Engineer: The target is a CSD domain-containing protein from the malvids, possibly one domain of a longer chain. The binder is a nanobody.

Target sequence: MSDSGDRVTGKVKWFTDQKGFGFITPDDGGEGVFIHQSSIRSDGFRSLGEGEEVEFIIESDGSRTKAANVTGPNGNPIQRTSR

Starting nanobody: QVQLVESGGGLVQAGDSLRLSCAASGRTDGSYMDGWFRQALGKEREFVAVINWDGDKTYYTDSVKGRFTISRDNAKNTVYLQMNSLKPEDTAVYYCARDDGSSKDAYSVEDVFDYWGQGTQVTVSS

This is the structural model for those sequences.
């Protein structure tokens, strides 16, 4: 599996806590990126809010892509203390 | 325990519209994510659209945004894909899919889905 190396900024289109996934829209207008809760770096719950600004890495295994290492702005962990 | 049956495919001309239907049967007592995928000859199956149970969370692959609309009628346990402004590049077998309600690790959106239909062919001639 390869990383692109550079962190990308984007905004959460939506995320469902019940299913643990969602989509992020990159700020640069690129293709939307699938995000699973296992890739969220968080001080609490691994969840995201609609419209939330995030930074992430796009991981690819050649045919599949996802967001990885998802944080808030400036690399800060996502701040979630309740659901 | 869930069966999904797609219908509404066919041969159309570029610029035409089609509406695909996905009838779900079997276990129907949950709130499910549903999606549409497609596979063109010689290519890997690709994501088209996803919708949540309430219908207020949708996402589309970039090549169909603005042309395709996913929707659902929960009373009929049916998911739809309205395809407008069809292009020859949309030619594919279209599959609907449904999750089984569980949360699990997923590498891509298709890993979310556990039940798959057998597909319906859409062919768009130029």

How does this starting design sit on the target?

Analyst: Every structure and every outcome here is computed by a prediction model; none has been measured at the bench. Numbers run sequentially along each chain, not by an antibody scheme.

In the modelled pose, the nanobody covers a strand surface rich in aromatics: target Trp14, Phe21, Phe23 and Phe34, with charged Lys19, Arg64 and Lys66 around them. From CDR1, binder Met33 rests on Trp14, Lys19 and Phe21. From CDR2, Val50 and Tyr59 reach Trp14 and Phe23. CDR3 does the most: Asp99 forms a salt bridge with Lys19, Asp111 forms one with Arg64, Val109 and Val112 sit among the phenylalanines, Ala106 fits against Phe34 and His36, and Tyr107 lies over Asp61, Arg64 and Lys66. This design is the first template.

Engineer: Round one makes three mutations in CDR3: serine in place of Ala106, glycine in place of Tyr107, and alanine in place of Val112. What is at stake?

Analyst: Ala106 touches target Phe34 and His36, Val112 touches Phe21 and Phe34, and Tyr107 adds a hydrogen bond to the backbone of Asp61. Predicted affinity decreases sharply, so the template stays. The model cannot place the variant with confidence, so its new contacts can't be read. All three mutations trim or polarize side chains that face the target, which may be why, but their effects can't be separated.

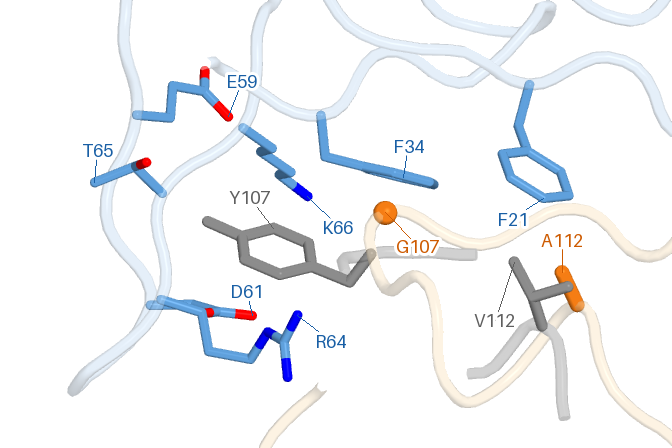
Glycine at 107 and alanine at 112 near target Phe21, Phe34, Asp61 and Arg64, with the old side chains gray, the new ones orange and the target blue. These views use one predicted model apiece and draw its polar contacts as dashes; a bond that most other predictions lack is treated as absent in the text.

Engineer: Round two puts phenylalanine in place of Tyr59, glutamine in place of Ala106, and aspartate in place of Ser108. What does the template have there?

Analyst: Tyr59 contacts target Lys13, Trp14 and Phe23 and hydrogen-bonds to the backbone of Gly32. Ala106 touches Phe34 and His36, and Ser108 touches Arg64. The calculation disfavors the trio, and the template is kept. Phe59 holds only Trp14, while Gln106 and Asp108 keep their predecessors' contacts. The missing hydroxyl at 59 probably costs something, though the other two mutations may contribute.

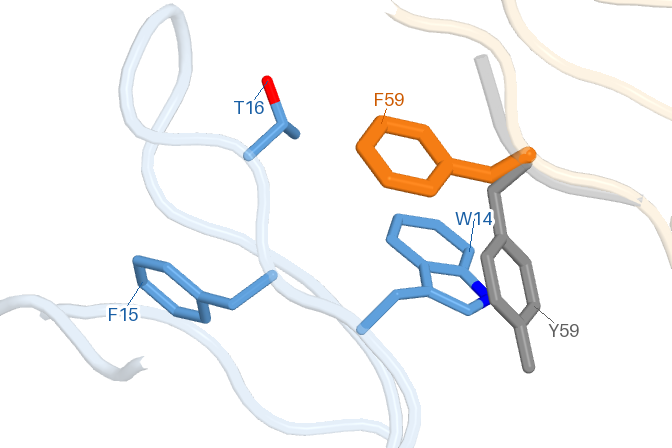
Phenylalanine in place of Tyr59, with the old binder laid onto the new pose, near target Trp14, Phe15 and Thr16.

Engineer: Round three combines tryptophan in place of Met33, asparagine in place of Tyr107, and threonine in place of Ser108. Does a bigger aromatic in CDR1 help?

Analyst: Met33 starts on target Trp14, Lys19 and Phe21, Tyr107 on Asp61, Arg64 and Lys66, and Ser108 on Arg64. By the model, this variant is less likely to bind, and the template doesn't change. The nanobody settles differently: Trp33 gains a hydrogen bond to Gln18 but leaves Trp14 and Phe21, and Val50 and Lys57 also lose Trp14. Asn107 keeps just a hydrogen bond to Lys66, whereas Thr108 gains one to Arg64. The new polar contacts apparently don't repay the lost packing, but no single mutation can be blamed.

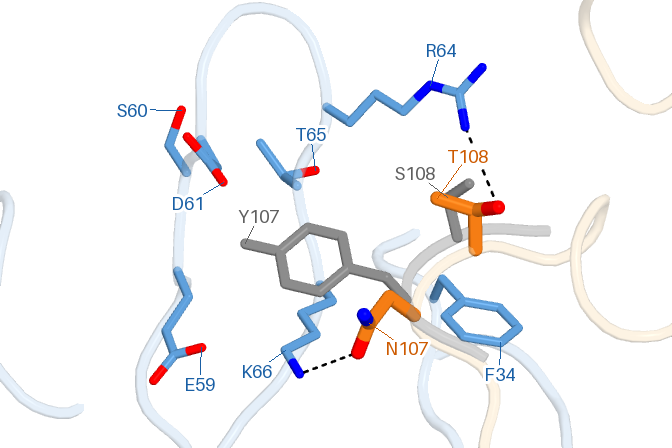
Asparagine at 107 and threonine at 108 near target Phe34, Asp61, Arg64 and Lys66.

Engineer: Round four is a single mutation, isoleucine in place of Val109. That adds one carbon to a side chain already touching target Phe23 and Phe34. Is it enough to matter?

Analyst: Yes: the mutation is expected to enhance affinity, and the isoleucine variant becomes the template. Ile109 keeps both phenylalanines and adds Phe21. Elsewhere, Phe47 now meets Trp14 and Phe23, while backbone hydrogen bonds from Ser31 and Thr58 disappear. A slightly larger greasy side chain likely fills the aromatic patch better.

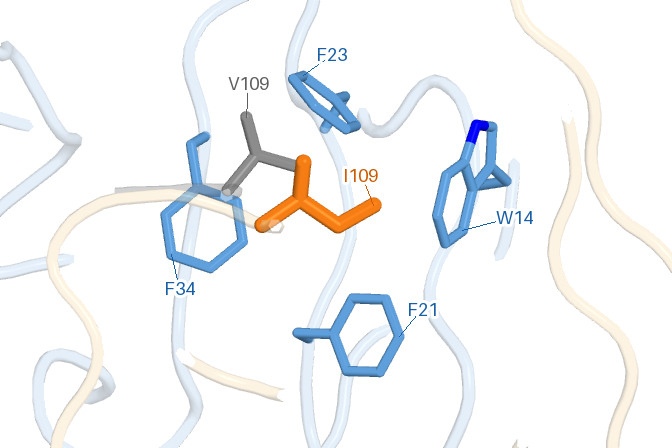
Isoleucine in place of Val109 near target Trp14, Phe21, Phe23 and Phe34.

Engineer: Round five, on that new template, places asparagine in place of Gly30, tyrosine in place of Met33, and tyrosine in place of Ser102. What do the old residues do?

Analyst: Gly30 has no lasting contact, Met33 touches target Gln18, Lys19 and Phe21, and Ser102 only grazes Lys19. The calculation favors the combination, which becomes the template. Tyr33 keeps those contacts, adds Thr16, and hydrogen-bonds to the backbone of Gln18. Tyr102 makes a backbone hydrogen bond to Lys19, and neighboring Tyr32 now reaches Gln18 and Lys19. Asn30 still touches nothing steadily. Tyr33, both aromatic and polar, looks like the likeliest contributor, but this round doesn't isolate it.

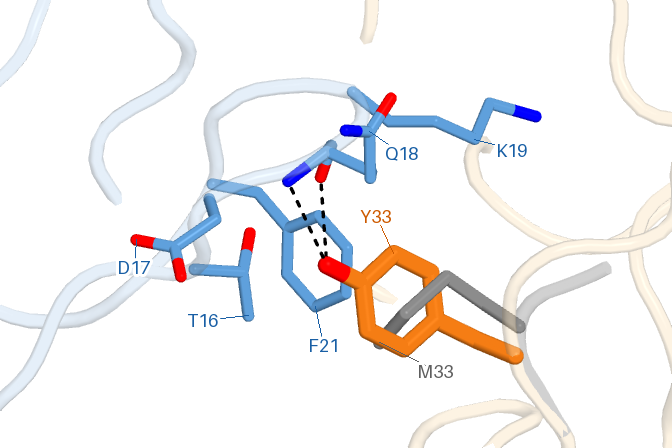
Tyrosine in place of Met33 near target Thr16, Asp17, Gln18, Lys19 and Phe21.

Engineer: Round six tests leucine in place of Ala106 alone. Could a larger greasy side chain grip target Phe34 and His36 better than alanine does?

Analyst: The model expects the reverse: the mutation should reduce affinity, and the template remains. Leu106 touches the same two residues, so the extra bulk gains no new partner. Meanwhile, the backbone hydrogen bonds from Tyr102 to Lys19 and from Lys104 to His36 are lost. The larger side chain may be crowding the loop.

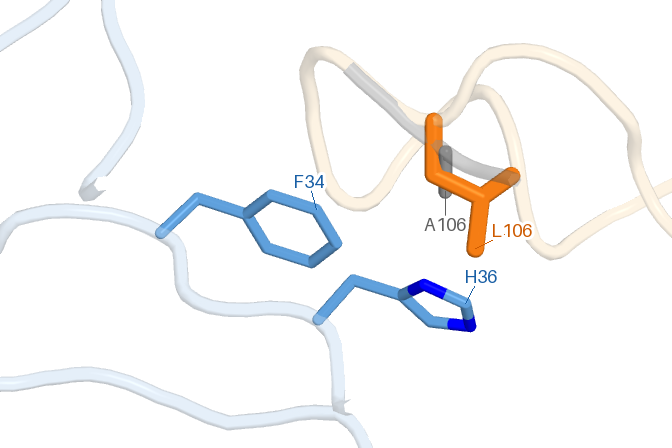
Leucine in place of Ala106 near target Phe34 and His36.

Engineer: Round seven has methionine in place of Tyr33, phenylalanine in place of Gly101, and glutamine in place of Tyr102. What does the template lose if these go?

Analyst: Tyr33 has its contacts from Thr16 to Phe21 and its hydrogen bond to Gln18's backbone; Gly101 barely meets Lys19, and Tyr102 bonds to Lys19 through its backbone. Predicted affinity falls a long way, leaving the template in place. The binding pose shifts. Met33 returns to Trp14, Lys19 and Phe21, Phe101 makes only glancing contact, and Gln102 has no steady partner. Losing Tyr33's polar contact is a plausible cause, with the other two mutations as confounders.

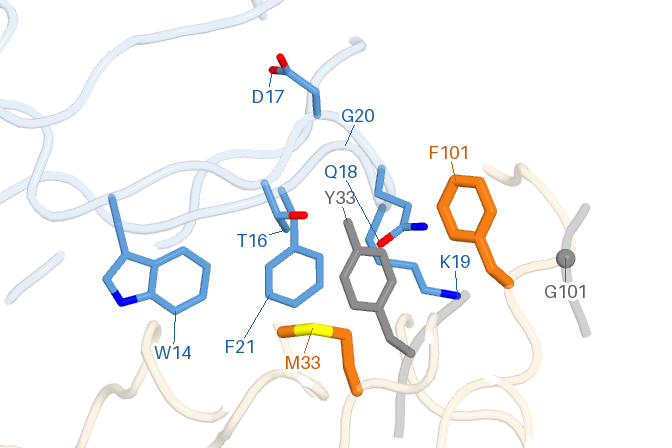
Methionine at 33 and phenylalanine at 101 near target Trp14, Thr16, Gln18, Lys19 and Phe21.

Engineer: Round eight uses serine in place of Tyr33, tyrosine in place of Asp99, and threonine in place of Ser108. Asp99 holds a salt bridge with target Lys19, Tyr33 has the contacts just described, and Ser108 brushes Phe34 and Arg64. What happens?

Analyst: The variant is much less likely to bind, by the model, and the template stands. Ser33 barely reaches Phe21. Tyr99 finds Phe21 and a hydrogen bond to Lys19's backbone, but the salt bridge is gone. Thr108 rests on Arg64. Losing the ring at 33 and the charge at 99 could both hurt; the round can't divide the loss between them.

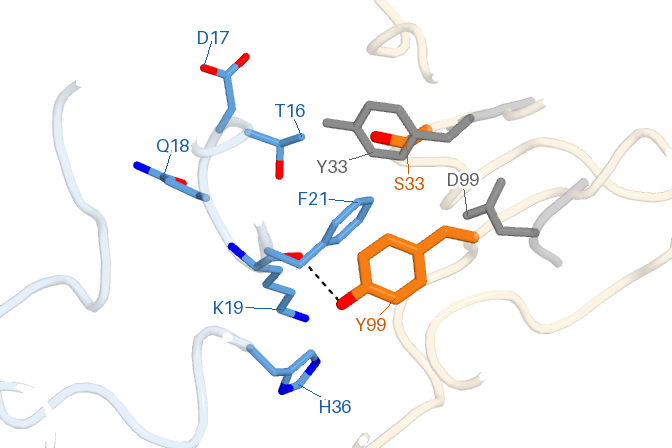
Serine at 33 and tyrosine at 99 near target Thr16, Gln18, Lys19, Phe21 and His36.

Engineer: Round nine is isoleucine in place of Tyr102, on its own. Does the tyrosine's backbone hydrogen bond to target Lys19 count for much?

Analyst: Apparently not: predicted affinity is essentially unchanged, and the template is retained. Ile102 only skims Lys19, and the hydrogen bond is absent. This position seems to sit at the edge of the interface, where side-chain identity matters little.

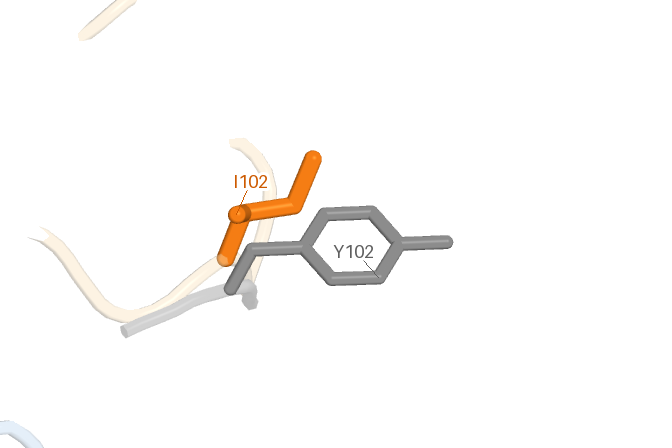
Isoleucine in place of Tyr102, with no target residue close enough to be drawn.

Engineer: Round ten swaps the neighbor of Tyr33: histidine in place of Tyr32, which touches target Gln18 and Lys19. Is the tyrosine needed?

Analyst: The calculation favors neither version, so the template carries on. His32 covers the same two residues and adds a hydrogen bond to Gln18. A smaller, polar ring seems to serve about as well here.

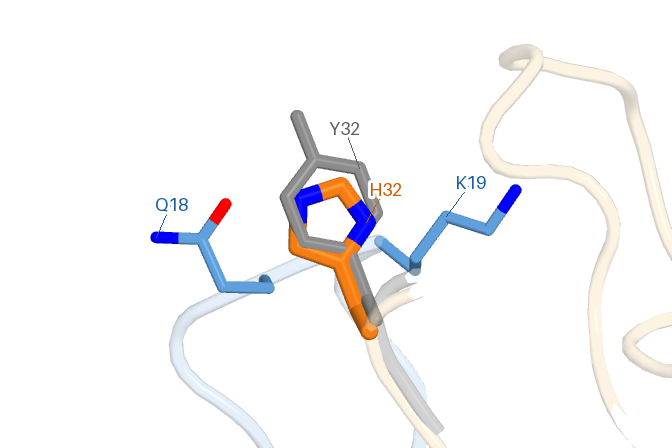
Histidine in place of Tyr32 near target Gln18 and Lys19.

Engineer: Round eleven is phenylalanine in place of Tyr33, and nothing else. It removes just the hydroxyl. Can the ring alone hold Thr16, Gln18, Lys19 and Phe21?

Analyst: The predicted cost is large, and the template is unchanged. Phe33 loses Gln18 altogether, including the hydrogen bond to its backbone, although it gains Trp14. The pose moves too, with Phe47 and Tyr59 both leaving Trp14. Since this is a lone mutation, the hydroxyl itself seems important, probably through that polar contact.

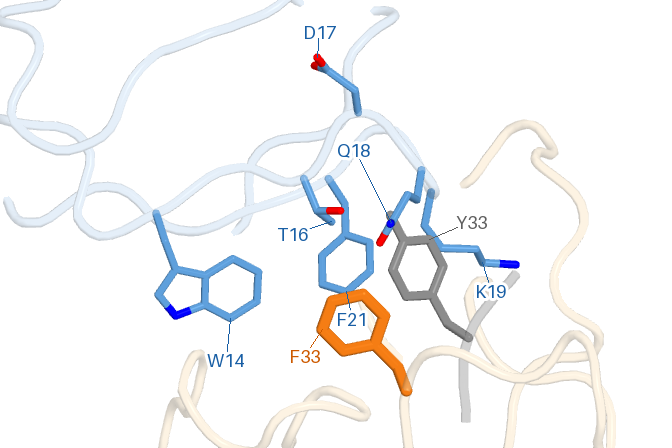
Phenylalanine in place of Tyr33 near target Trp14, Thr16, Gln18, Lys19 and Phe21.

Engineer: Round twelve brings lysine in place of Tyr33, aspartate in place of Gly101, and glutamate in place of Asp111. The old Asp111 pairs with target Arg64, and Gly101 barely meets Lys19. Could lysine at 33 supply the polar contact instead?

Analyst: It does supply one, yet affinity is expected to drop steeply, and the template persists. Lys33 hydrogen-bonds to the backbones of Asp17 and Gln18 but no longer touches Lys19, and Tyr32 loses both its partners. Glu111 keeps the salt bridge with Arg64, while Asp101 finds nothing steady. Placing a positive charge near Lys19 is likely unhelpful, though three mutations share the result.

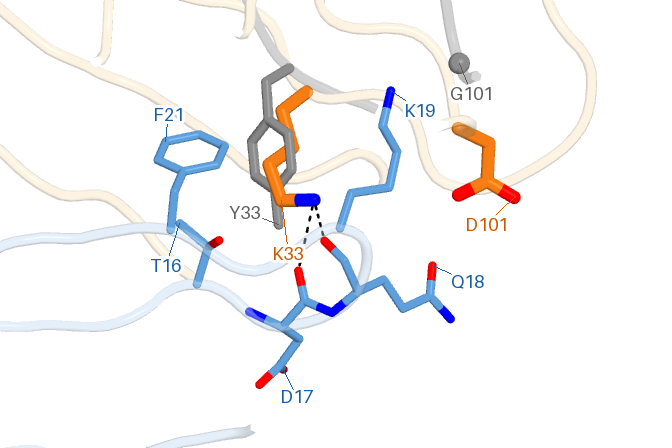
Lysine at 33 and aspartate at 101 near target Thr16, Asp17, Gln18, Lys19 and Phe21.

Engineer: Round thirteen isolates histidine in place of Tyr33. It offers a ring and polarity together. Does that replace what tyrosine does at Gln18?

Analyst: No, the calculation strongly disfavors it, and the template holds. His33 still touches Thr16, Lys19 and Phe21 but not Gln18, and Tyr32 lets go of Gln18 and Lys19. A smaller polar ring evidently isn't equivalent; the lost contact with Gln18 is the probable reason.

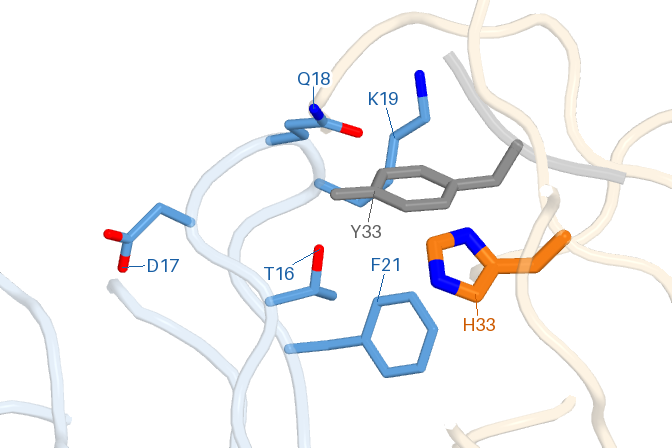
Histidine in place of Tyr33 near target Thr16, Asp17, Gln18, Lys19 and Phe21.

Engineer: Round fourteen changes three sites: leucine in place of Tyr59, glutamine in place of Ala106, and tryptophan in place of Val112. What do they touch in the template?

Analyst: Tyr59 now lies on target Trp14 and Thr16, Ala106 on Phe34 and His36, and Val112 on Lys19 and Phe21, with a backbone hydrogen bond to Lys19. Predicted affinity drops heavily, so the template survives. No trustworthy arrangement emerges, so there are no new contacts to interpret. Tryptophan's bulk at 112 may be hard to fit, but the round doesn't test it separately.

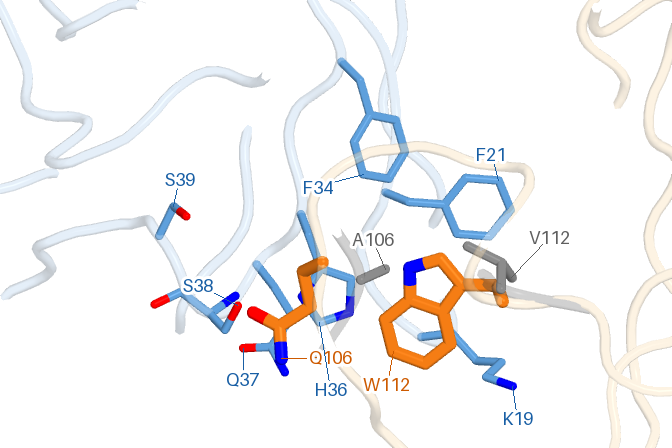
Tryptophan at 112 and glutamine at 106, with the variant laid onto the earlier design's pose, near target Lys19, Phe21, Phe34 and His36.

Engineer: Round fifteen combines methionine in place of Tyr33, threonine in place of Ile109, and tyrosine in place of Asp111. Ile109 touches all four target aromatics, Asp111 pairs with Arg64, and Tyr33 holds Gln18. How does it fare?

Analyst: Binding is far less likely, by the model, and the template is not replaced. Again the predicted placement is too uncertain to read. The mutations remove a hydroxyl, some greasy surface and a negative charge at once, so any of these losses could contribute.

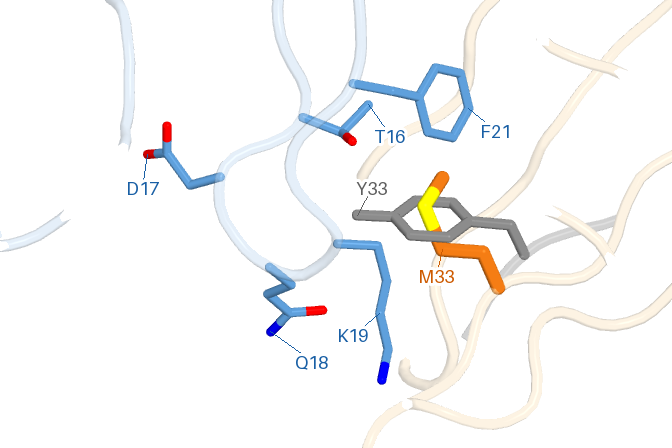
Methionine in place of Tyr33 near target Thr16, Asp17, Gln18, Lys19 and Phe21.

Engineer: Round sixteen is leucine in place of Tyr32, phenylalanine in place of Tyr33, and serine in place of Lys104. Lys104 gives a backbone hydrogen bond to target His36, and the two tyrosines cover Gln18 and Lys19. Does the combination hold?

Analyst: It is expected to reduce affinity, and the template stays. Leu32 keeps both of its partners. Phe33 again trades Gln18 for Trp14, and Ser104 only grazes His36, Gln37 and Ser38. The missing hydroxyl at 33 fits the loss, as in round eleven, but the other mutations cloud the picture.

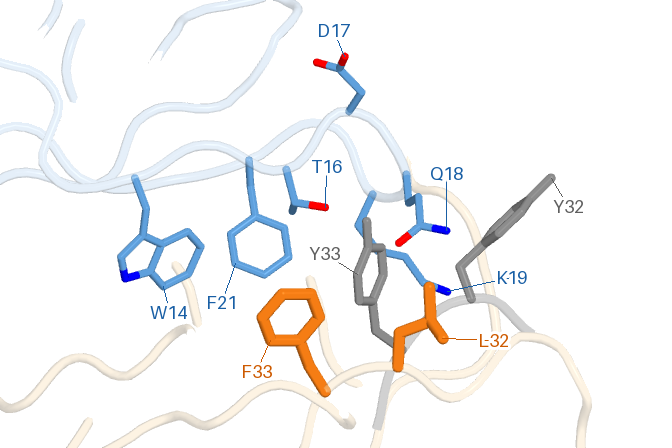
Leucine at 32 and phenylalanine at 33 near target Trp14, Thr16, Gln18, Lys19 and Phe21.

Engineer: Round seventeen uses serine in place of Gly101, leucine in place of Asp105, and serine in place of Ala106. Only Ala106 has firm contacts, with target Phe34 and His36; the others brush Lys19 or His36 and Ser38. Is this a mild change?

Analyst: Its contacts look mild, but the calculation disfavors it, and the template continues. All three new residues touch what the old ones touched. Only Tyr102's backbone hydrogen bond to Lys19 vanishes, and round nine loses that without penalty. The contacts don't explain this result.

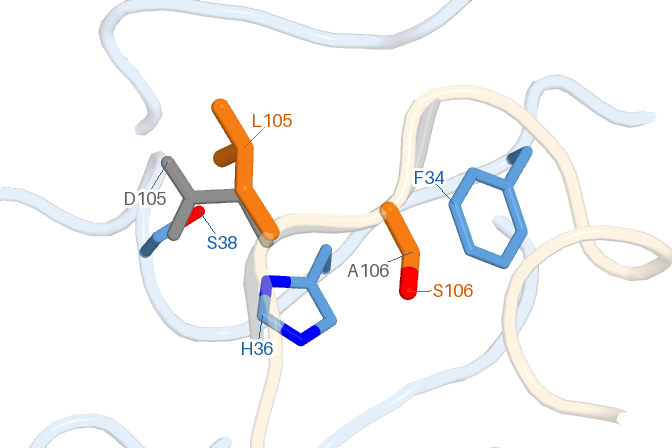
Leucine at 105 and serine at 106 near target Phe34, His36 and Ser38.

Engineer: Round eighteen puts serine in place of Tyr107 by itself. In the template, Tyr107 spans target Ser60, Asp61, Arg64, Thr65 and Lys66 and hydrogen-bonds to Asp61's backbone. Can a small hydroxyl do the job?

Analyst: Not according to the model: predicted affinity decreases greatly, and the template is kept. Ser107 barely meets Phe34 and Lys66. It has a hydroxyl but not the broad ring, so the loss of reach is the likely reason.

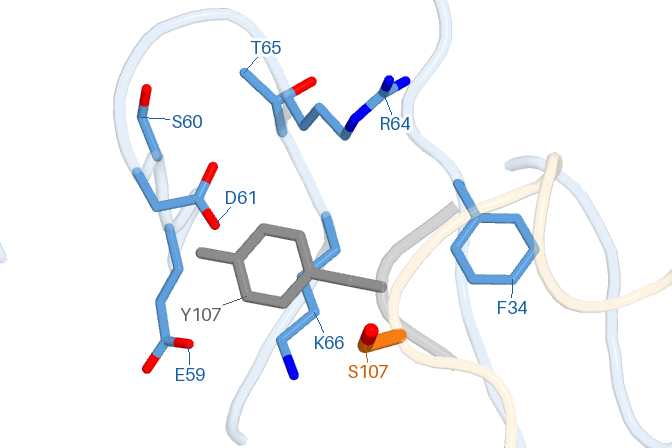
Serine in place of Tyr107 near target Phe34, Ser60, Asp61, Arg64 and Lys66.

Engineer: Which design stands as the overall best, and what does it carry?

Analyst: It is the round-five template, predicted to bind far better than the start. It carries Asn30, Tyr33, Tyr102 and Ile109.

Best design: QVQLVESGGGLVQAGDSLRLSCAASGRTDNSYYDGWFRQALGKEREFVAVINWDGDKTYYTDSVKGRFTISRDNAKNTVYLQMNSLKPEDTAVYYCARDDGYSKDAYSIEDVFDYWGQGTQVTVSS

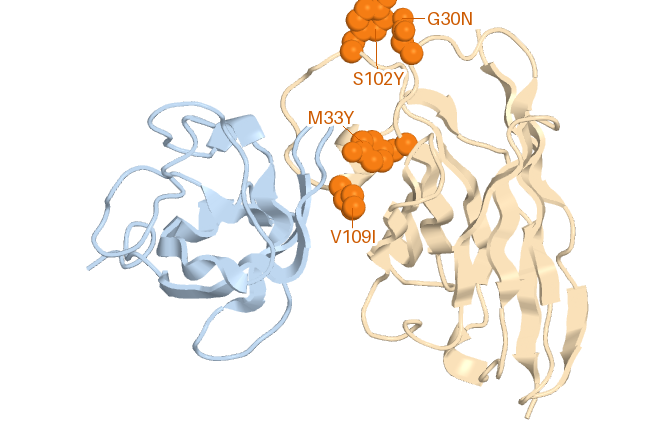
The whole complex, with the target pale blue, the binder pale orange, and the side chains that differ from the start shown as orange spheres.

Engineer: What does this target want from a binder?

Analyst: The predictions favor tyrosine at 33, with both its ring and its hydroxyl, beside target Gln18. Phenylalanine and histidine each fail alone there, and methionine, serine and lysine do poorly in combinations. They also favor tyrosine at 107, broad enough to cover the Asp61 to Lys66 stretch; serine alone is a large step down, and glycine and asparagine appear only in losing groups.

Against Trp14, Phe21, Phe23 and Phe34, position 109 wants a greasy, branched side chain, with isoleucine ahead of valine. Position 106 wants to stay small: leucine alone is worse, while serine and glutamine are tested only in company. Val112 and Tyr59 seem worth keeping, though their replacements always come with other mutations.

Negative charges suit the basic rim, with Asp99 facing Lys19 and Asp111 facing Arg64, but neither is tested alone. Positions 32 and 102 look tolerant, since histidine and isoleucine there change little. What to avoid, then, is removing Tyr33's hydroxyl, shrinking Tyr107, or adding bulk at 106. Whether any of these designs binds in reality remains unknown.